Researcher: The target is a PemK/MazF family toxin from a Bacillus type II toxin-antitoxin system: MSPKPGEIYNAFFQYEDGSGGKYRPVLVMDVDSGLFIAVAIKVTTSKPKEGFTDPIHTSRLPIKDWKAAGLDKESYAQCSTFELFKYVDLKRYRGKLSSDDYEAIYNEYLKYTS

The starting binder is a nanobody: EVQLVESGGGLVQPGGSLTLSCAASGFTDDILSMAWYRQAPGKKRELVAGIVLSPIAIYMDSVKGRFTISRDNAKNSVYLQMNSLRAEDTAVYYCAAQRARDSGLAYWGQGTLVTVSS

Predicted structure:
Amino acid sequence: MSPKPGEIYNAFFQYEDGSGGKYRPVLVMDVDSGLFIAVAIKVTTSKPKEGFTDPIHTSRLPIKDWKAAGLDKESYAQCSTFELFKYVDLKRYRGKLSSDDYEAIYNEYLKYTS
Amino acid sequence: EVQLVESGGGLVQPGGSLTLSCAASGFTDDILSMAWYRQAPGKKRELVAGIVLSPIAIYMDSVKGRFTISRDNAKNSVYLQMNSLRAEDTAVYYCAAQRARDSGLAYWGQGTLVTVSS
Repeated sequence: MSPKPGEIYNAFFQYEDGSGGKYRPVLVMDVDSGLFIAVAIKVTTSKPKEGFTDPIHTSRLPIKDWKAAGLDKESYAQCSTFELFKYVDLKRYRGKLSSDDYEAIYNEYLKYTS
Repeated sequence: EVQLVESGGGLVQPGGSLTLSCAASGFTDDILSMAWYRQAPGKKRELVAGIVLSPIAIYMDSVKGRFTISRDNAKNSVYLQMNSLRAEDTAVYYCAAQRARDSGLAYWGQGTLVTVSS
């Protein structure tokens, strides 16, 4: 199985405080097929909220076509929150983003990868 | 045009050390990862070490504790510090880079020979 950019999988994502984690949807942004790893963003149902200035909140972008992408609820990409995953740790394929959603999310994610 | 140029290969005695360098040109904002692979005669090319989104490093088991991969963003270069070299480390070492958003295409250098022999 070879994950591709724009695909959504279930994966174990650690809590920001390092106290543990849970399985949740993650959105693949980039892959390295020679190392068998992917860079993936946290997908959340938490809406962007006004009044916050931190990247966790301000980086949340809607996945406009969330149903077609295989998600159960209105969902957001938390573009500042990403991890590396081995291919083998990406479980259950959920679906793929529309091109428009992927491009918008990638542009926001780029702000946090340099 | 992306170019990768390796240097630093040579002949070294067992137990010795060697530093390989790889200079990348033609991009800086698009590199997702850089890696060193090696290929001994008659064997398949194998990953030695990789560095992703600097500074996350990955190593094959047989080189852990002996080799260190690092990246100098200012020089667009990746390095492989090889210590405690063994005859089995003899191979042509290749630098590879993968561009962000380009899941199927890696760029490769021409390789640099490392010979570990008494």

Where do they meet?

Modeller: The structures and binding effects here are all computed, not measured. Numbering is sequential along each chain, without an antibody scheme.

The target offers an acidic patch of Asp30, Asp32 and Glu103, and a hydrophobic surface of Leu35, Ile37, Val39, Phe82 and Leu84. The binder meets the first with Leu32 and Ser33 in CDR1 and Gln98 and Arg101 in CDR3. It covers the second with framework Leu47 and CDR2 residues Val52, Leu53, Ile56 and Ile58.

Researcher: Does G50E/R101N tend to improve or spoil binding?

Modeller: It is predicted to spoil it. Binder Arg101 originally forms a salt bridge with target Glu103, rests against Tyr106 and makes a backbone hydrogen bond to Asp30. Asparagine is shorter and uncharged, while glutamate adds charge where binder Gly50 grazes target Leu35. The design has no reliable pose, and either substitution could be responsible.

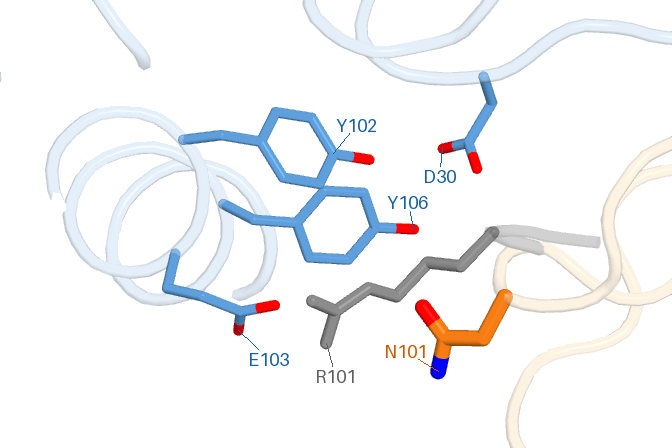
R101N laid onto the earlier pose near target Asp30, Glu103 and Tyr106, with the old side chain gray, the new one orange and target residues blue. In every panel, a dashed line is a polar contact in that particular model; the text follows the consensus of the predictions, so the two can differ.

Researcher: Relative to the running best, is R101G tighter or looser?

Modeller: Looser, by prediction. Glycine removes the binder side chain that reaches Glu103 and Tyr106 on the target's helix, and may make CDR3 floppier. That is an inference, since the new contacts are uncertain.

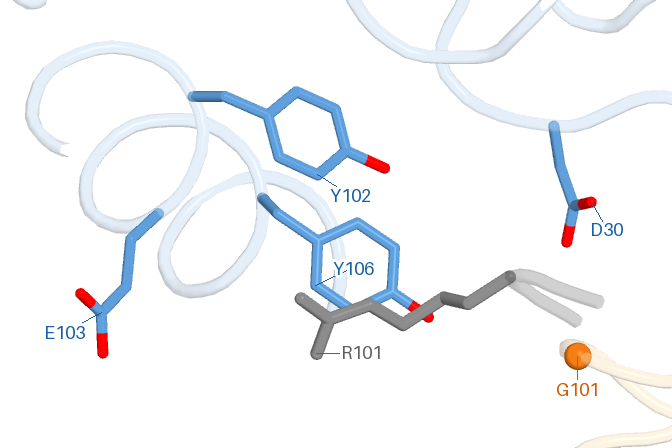
R101G with target Asp30, Tyr102, Glu103 and Tyr106.

Researcher: Would A100Y/R101M hurt the binder's grip?

Modeller: Yes, it is expected to weaken binding. Binder Ala100 only brushes target Asp30 and Tyr106, and tyrosine needs much more room. Methionine keeps some of arginine's length but cannot form the salt bridge. No dependable pose emerges, and the two effects cannot be separated.

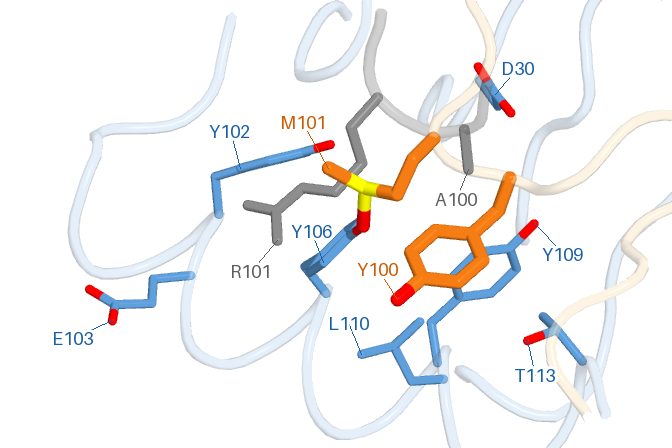
A100Y/R101M with target residues including Asp30, Glu103, Tyr106 and Tyr109.

Researcher: Would R101V count as affinity-maturing?

Modeller: No, it erodes predicted affinity. The binder's placement is unclear, but a short, branched hydrocarbon presumably supplies neither the reach nor the charge that target Glu103 favors.

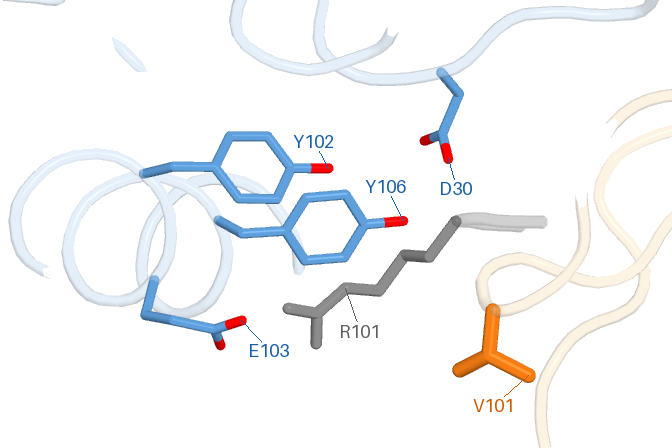
R101V laid onto the earlier pose beside target Asp30, Glu103 and Tyr106.

Researcher: How would binding shift with G50S/S103R?

Modeller: It would likely weaken, according to the prediction. Binder Ser103 lies against target Pro5 and makes a backbone hydrogen bond to target Ser33. Arginine could crowd that spot, or binder position 50 may have little room for a side chain. With the pose unresolved, both remain possible.

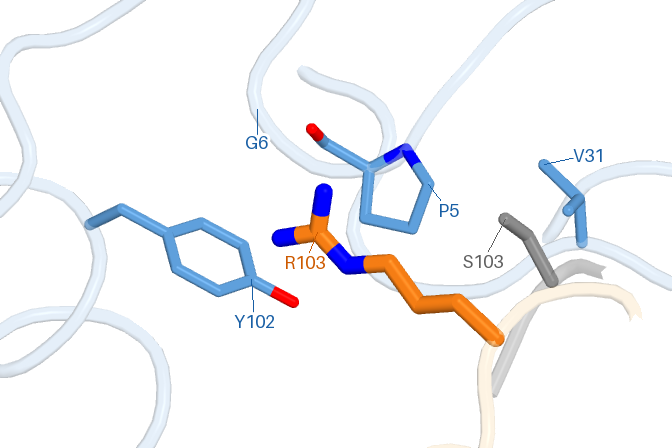
S103R laid onto the earlier pose near target Pro5, Gly6, Val31 and Tyr102.

Researcher: Is L53I enhancing, neutral or detrimental for affinity?

Modeller: Detrimental, as modelled. Binder Leu53 nestles against Val39 and Phe82 on the target's strands. Isoleucine is similarly hydrophobic but branches nearer the backbone, so shape seems to matter, though there is no trustworthy pose to show how.

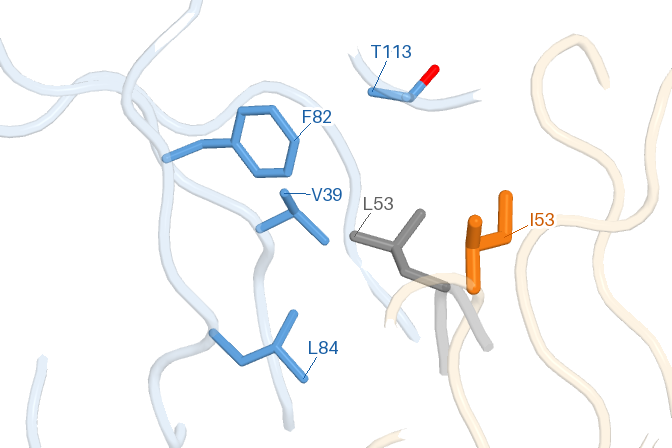
L53I laid onto the earlier pose among target Val39, Phe82, Leu84 and Thr113.

Researcher: Does L32F/R101Y improve binding or spoil it?

Modeller: It spoils predicted binding. Binder Leu32 sits against target Asp30, where phenylalanine may be too bulky. Tyrosine at binder position 101 could in principle meet the target's aromatic rings, but lacks a charge for Glu103. The new arrangement is uncertain, and neither substitution can take the blame alone.

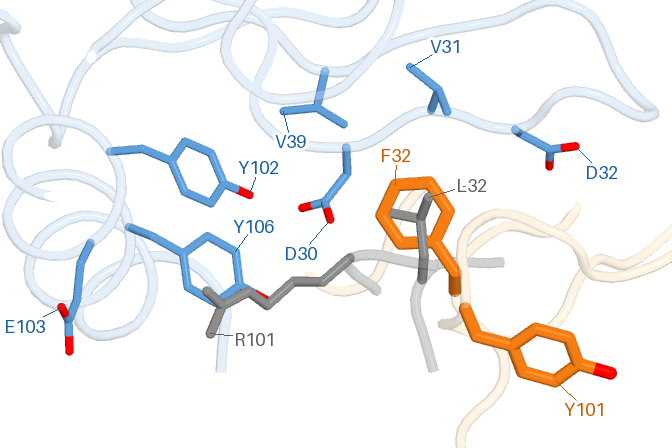
L32F/R101Y with target residues including Asp30, Val31, Glu103 and Tyr106.

Researcher: Is S33K a tighter or a looser binder than the running best?

Modeller: Looser in the prediction, so the start remains the running best. Binder Ser33 hydrogen-bonds to target Asp32. Lysine offers a complementary charge, yet the design finds no convincing pose. Its long chain may overshoot a partner that a small hydroxyl already reaches.

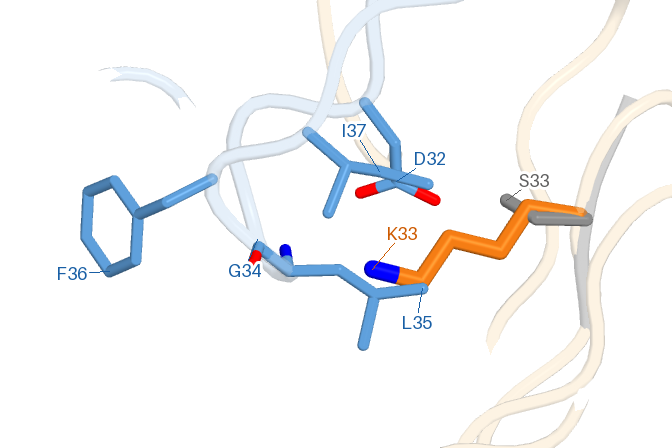
S33K laid onto the earlier pose near target Asp32, Gly34, Leu35 and Ile37.

Researcher: Would I56R/L105Y hurt the binder's grip?

Modeller: No, it is predicted to improve it, and both substitutions enter the running best. Binder Arg56 keeps isoleucine's contact with target Leu84, plausibly through the hydrocarbon part of its side chain. In CDR3, Leu105 has no consistent partner, whereas Tyr105 hydrogen-bonds to target Asp32 and lies against it and Gly34. Meanwhile, binder Arg101 loses its backbone hydrogen bond to target Asp30. The gain belongs to the pair, as this design isolates neither.

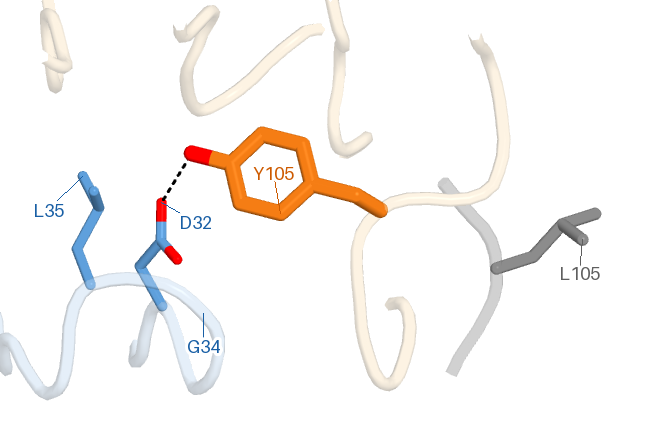
L105Y with the old binder laid onto the new pose, beside target Asp32, Gly34 and Leu35.

Researcher: Would L32F be an affinity-maturing substitution?

Modeller: No, computed affinity falls sharply. This time phenylalanine is the only change. No clear pose results, but the rigid ring probably fits poorly where the binder's leucine meets target Asp30.

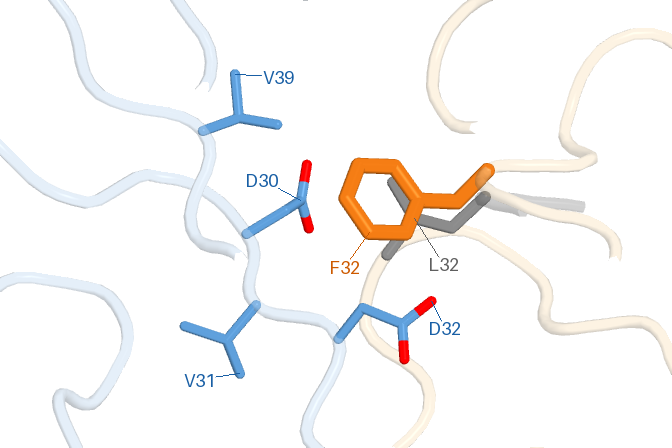
L32F with target Asp30, Val31, Asp32 and Val39.

Researcher: How would binding shift if the binder took on L53S?

Modeller: It is expected to weaken greatly. In the running best, binder Leu53 touches target Val39 and Thr113. Small, polar serine would presumably leave that surface poorly covered, although its contacts cannot be assigned.

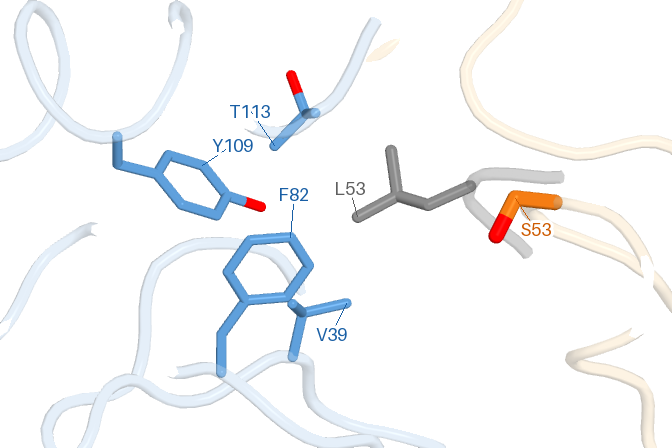
L53S laid onto the earlier pose near target Val39, Phe82, Tyr109 and Thr113.

Researcher: How would you classify Y105S: enhancing, neutral or detrimental?

Modeller: Strongly enhancing, by prediction, so the running best now carries Arg56 and Ser105. Serine gives up tyrosine's contacts with target Asp32 and Gly34 and makes no lasting ones itself, while binder Arg101 regains its backbone hydrogen bond to target Asp30. A small residue may let CDR3 settle more comfortably. That bond is also present with the original leucine, however, so it cannot explain the advantage over the start.

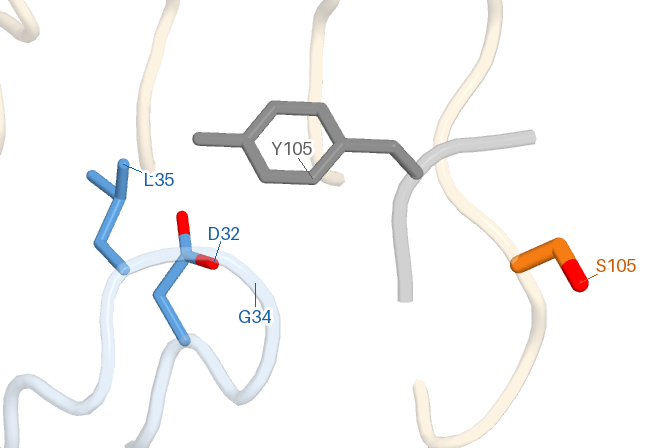
Y105S with target Asp32, Gly34 and Leu35.

Researcher: Does L53D/A100G tend to improve or spoil binding?

Modeller: It is predicted to spoil it badly. Binder Leu53 now contacts target Val39, Phe82 and Thr113, where burying aspartate's charge should be costly. Glycine also removes the binder methyl group near target Asp30 and Tyr106. The design cannot be placed reliably, and both substitutions may contribute.

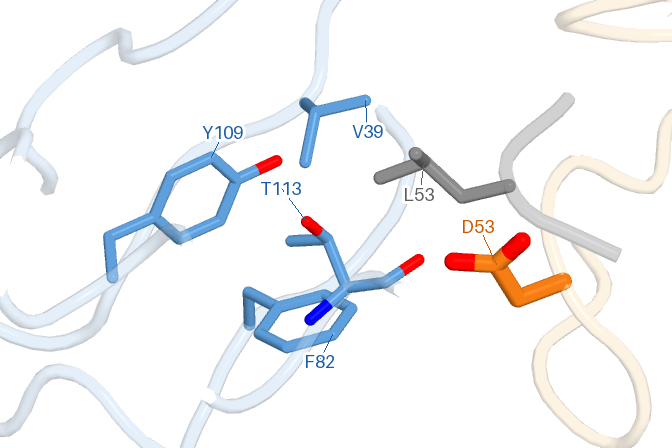
L53D with target Val39, Phe82, Tyr109 and Thr113.

Researcher: Relative to the running best, is A35L/L53E tighter or looser?

Modeller: Far looser, as modelled, and the pose changes. Binder Ala35 only skims target Leu35, while its leucine replacement leans on target Ile37. Binder Glu53 loses leucine's packing and merely grazes Tyr112, Thr113 and Ser114 at the target's C-terminus. The charge may be avoiding the hydrophobic surface, or the added bulk in CDR1 may displace the binder.

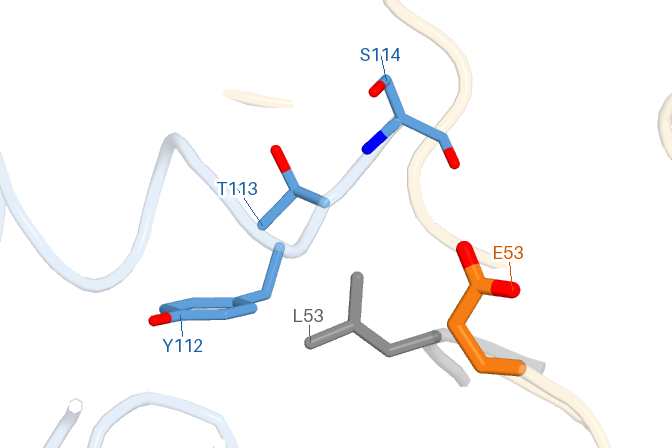
L53E with the old binder laid onto the new pose, near target Tyr112, Thr113 and Ser114.

Researcher: Would S33G/R101G hurt the binder's grip?

Modeller: Yes, predicted binding weakens severely. The binder loses both the hydroxyl that bonds to target Asp32 and the arginine that pairs with Glu103 and lies along Tyr102 and Tyr106. Little may remain to hold the acidic patch, though the pose is undetermined and each substitution's share is unknown.

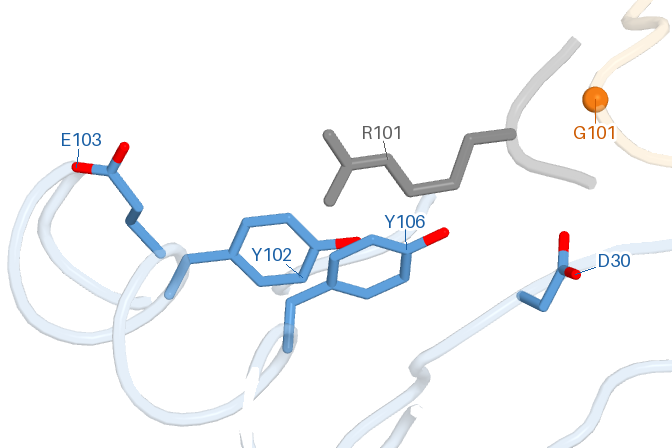
R101G beside target Asp30, Tyr102, Glu103 and Tyr106.

Researcher: Would P55I be considered affinity-maturing?

Modeller: No, it erodes computed affinity. Neither residue at this CDR2 position keeps contact with the target. Elsewhere, binder Arg56 loses a contact it has with target Phe82 in the running best, and binder Leu32 gains one with target Val31. Proline may help shape the loop, but the contacts do not settle the cause.

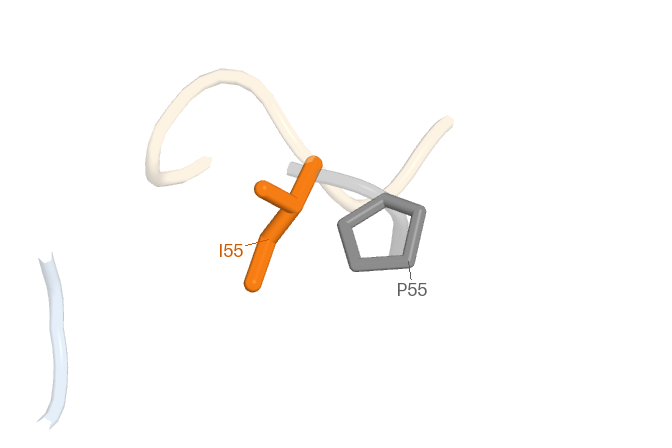
P55I, with no target residue close enough to be drawn.

Researcher: How would binding shift with Q98Y?

Modeller: It is predicted to weaken greatly. Binder Gln98 rests against target Asp32. Tyrosine keeps that contact, adds packing against target Gly34 and hydrogen-bonds to its backbone. These contacts do not explain the loss, though fitting in the ring may carry a hidden cost.

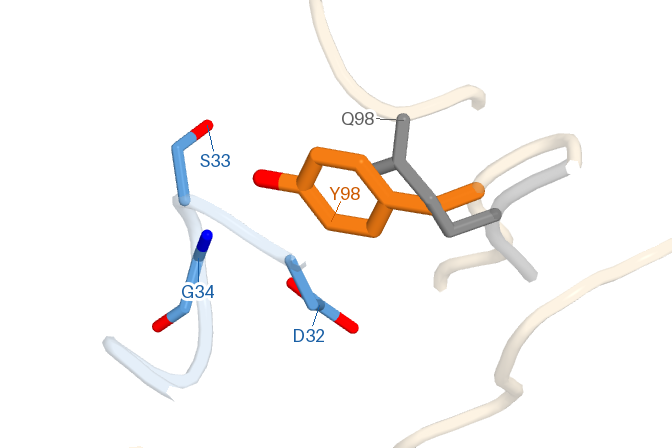
Q98Y with target Asp32, Ser33 and Gly34.

Researcher: Which design is best overall?

Modeller: The one carrying I56R/L105S relative to the start. It is predicted to bind far better than the start, with moderate confidence in the modelled interface. Its sequence is: EVQLVESGGGLVQPGGSLTLSCAASGFTDDILSMAWYRQAPGKKRELVAGIVLSPRAIYMDSVKGRFTISRDNAKNSVYLQMNSLRAEDTAVYYCAAQRARDSGSAYWGQGTLVTVSS

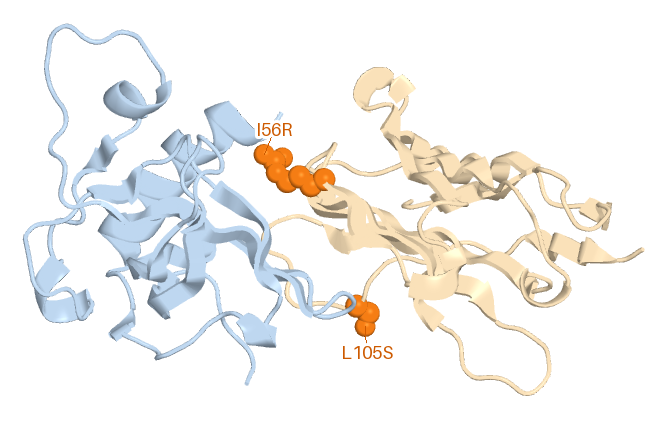
The whole final complex, with the target pale blue, the binder pale orange and the I56R/L105S side chains as orange spheres.

Researcher: What does this target want from a binder?

Modeller: At the acidic patch, the predictions favor binder Arg101, whose length and charge suit target Glu103 and the neighboring tyrosines. They also favor the binder's small, hydrogen-bonding Ser33 and its Gln98 against target Asp32, and its Leu32 against target Asp30.

On the hydrophobic surface, they favor binder Leu53 against target Val39, Phe82 and Thr113, where even isoleucine fares worse. Around it, binder Leu47 and Ile58 cover target Leu35, and binder Val52 meets target Leu84, though none of these is varied. Binder Arg56 fits against target Phe82 and Leu84, but its own benefit is not isolated. Away from direct contact, the binder does better with proline than isoleucine at 55, and with serine than tyrosine at 105.

The predictions argue against replacing binder Arg101, putting polar or acidic residues at 53, using lysine at 33, or adding aromatic bulk at 32 or 98. Around target Asp32 and Gly34, extra contacts alone are a poor guide to predicted affinity.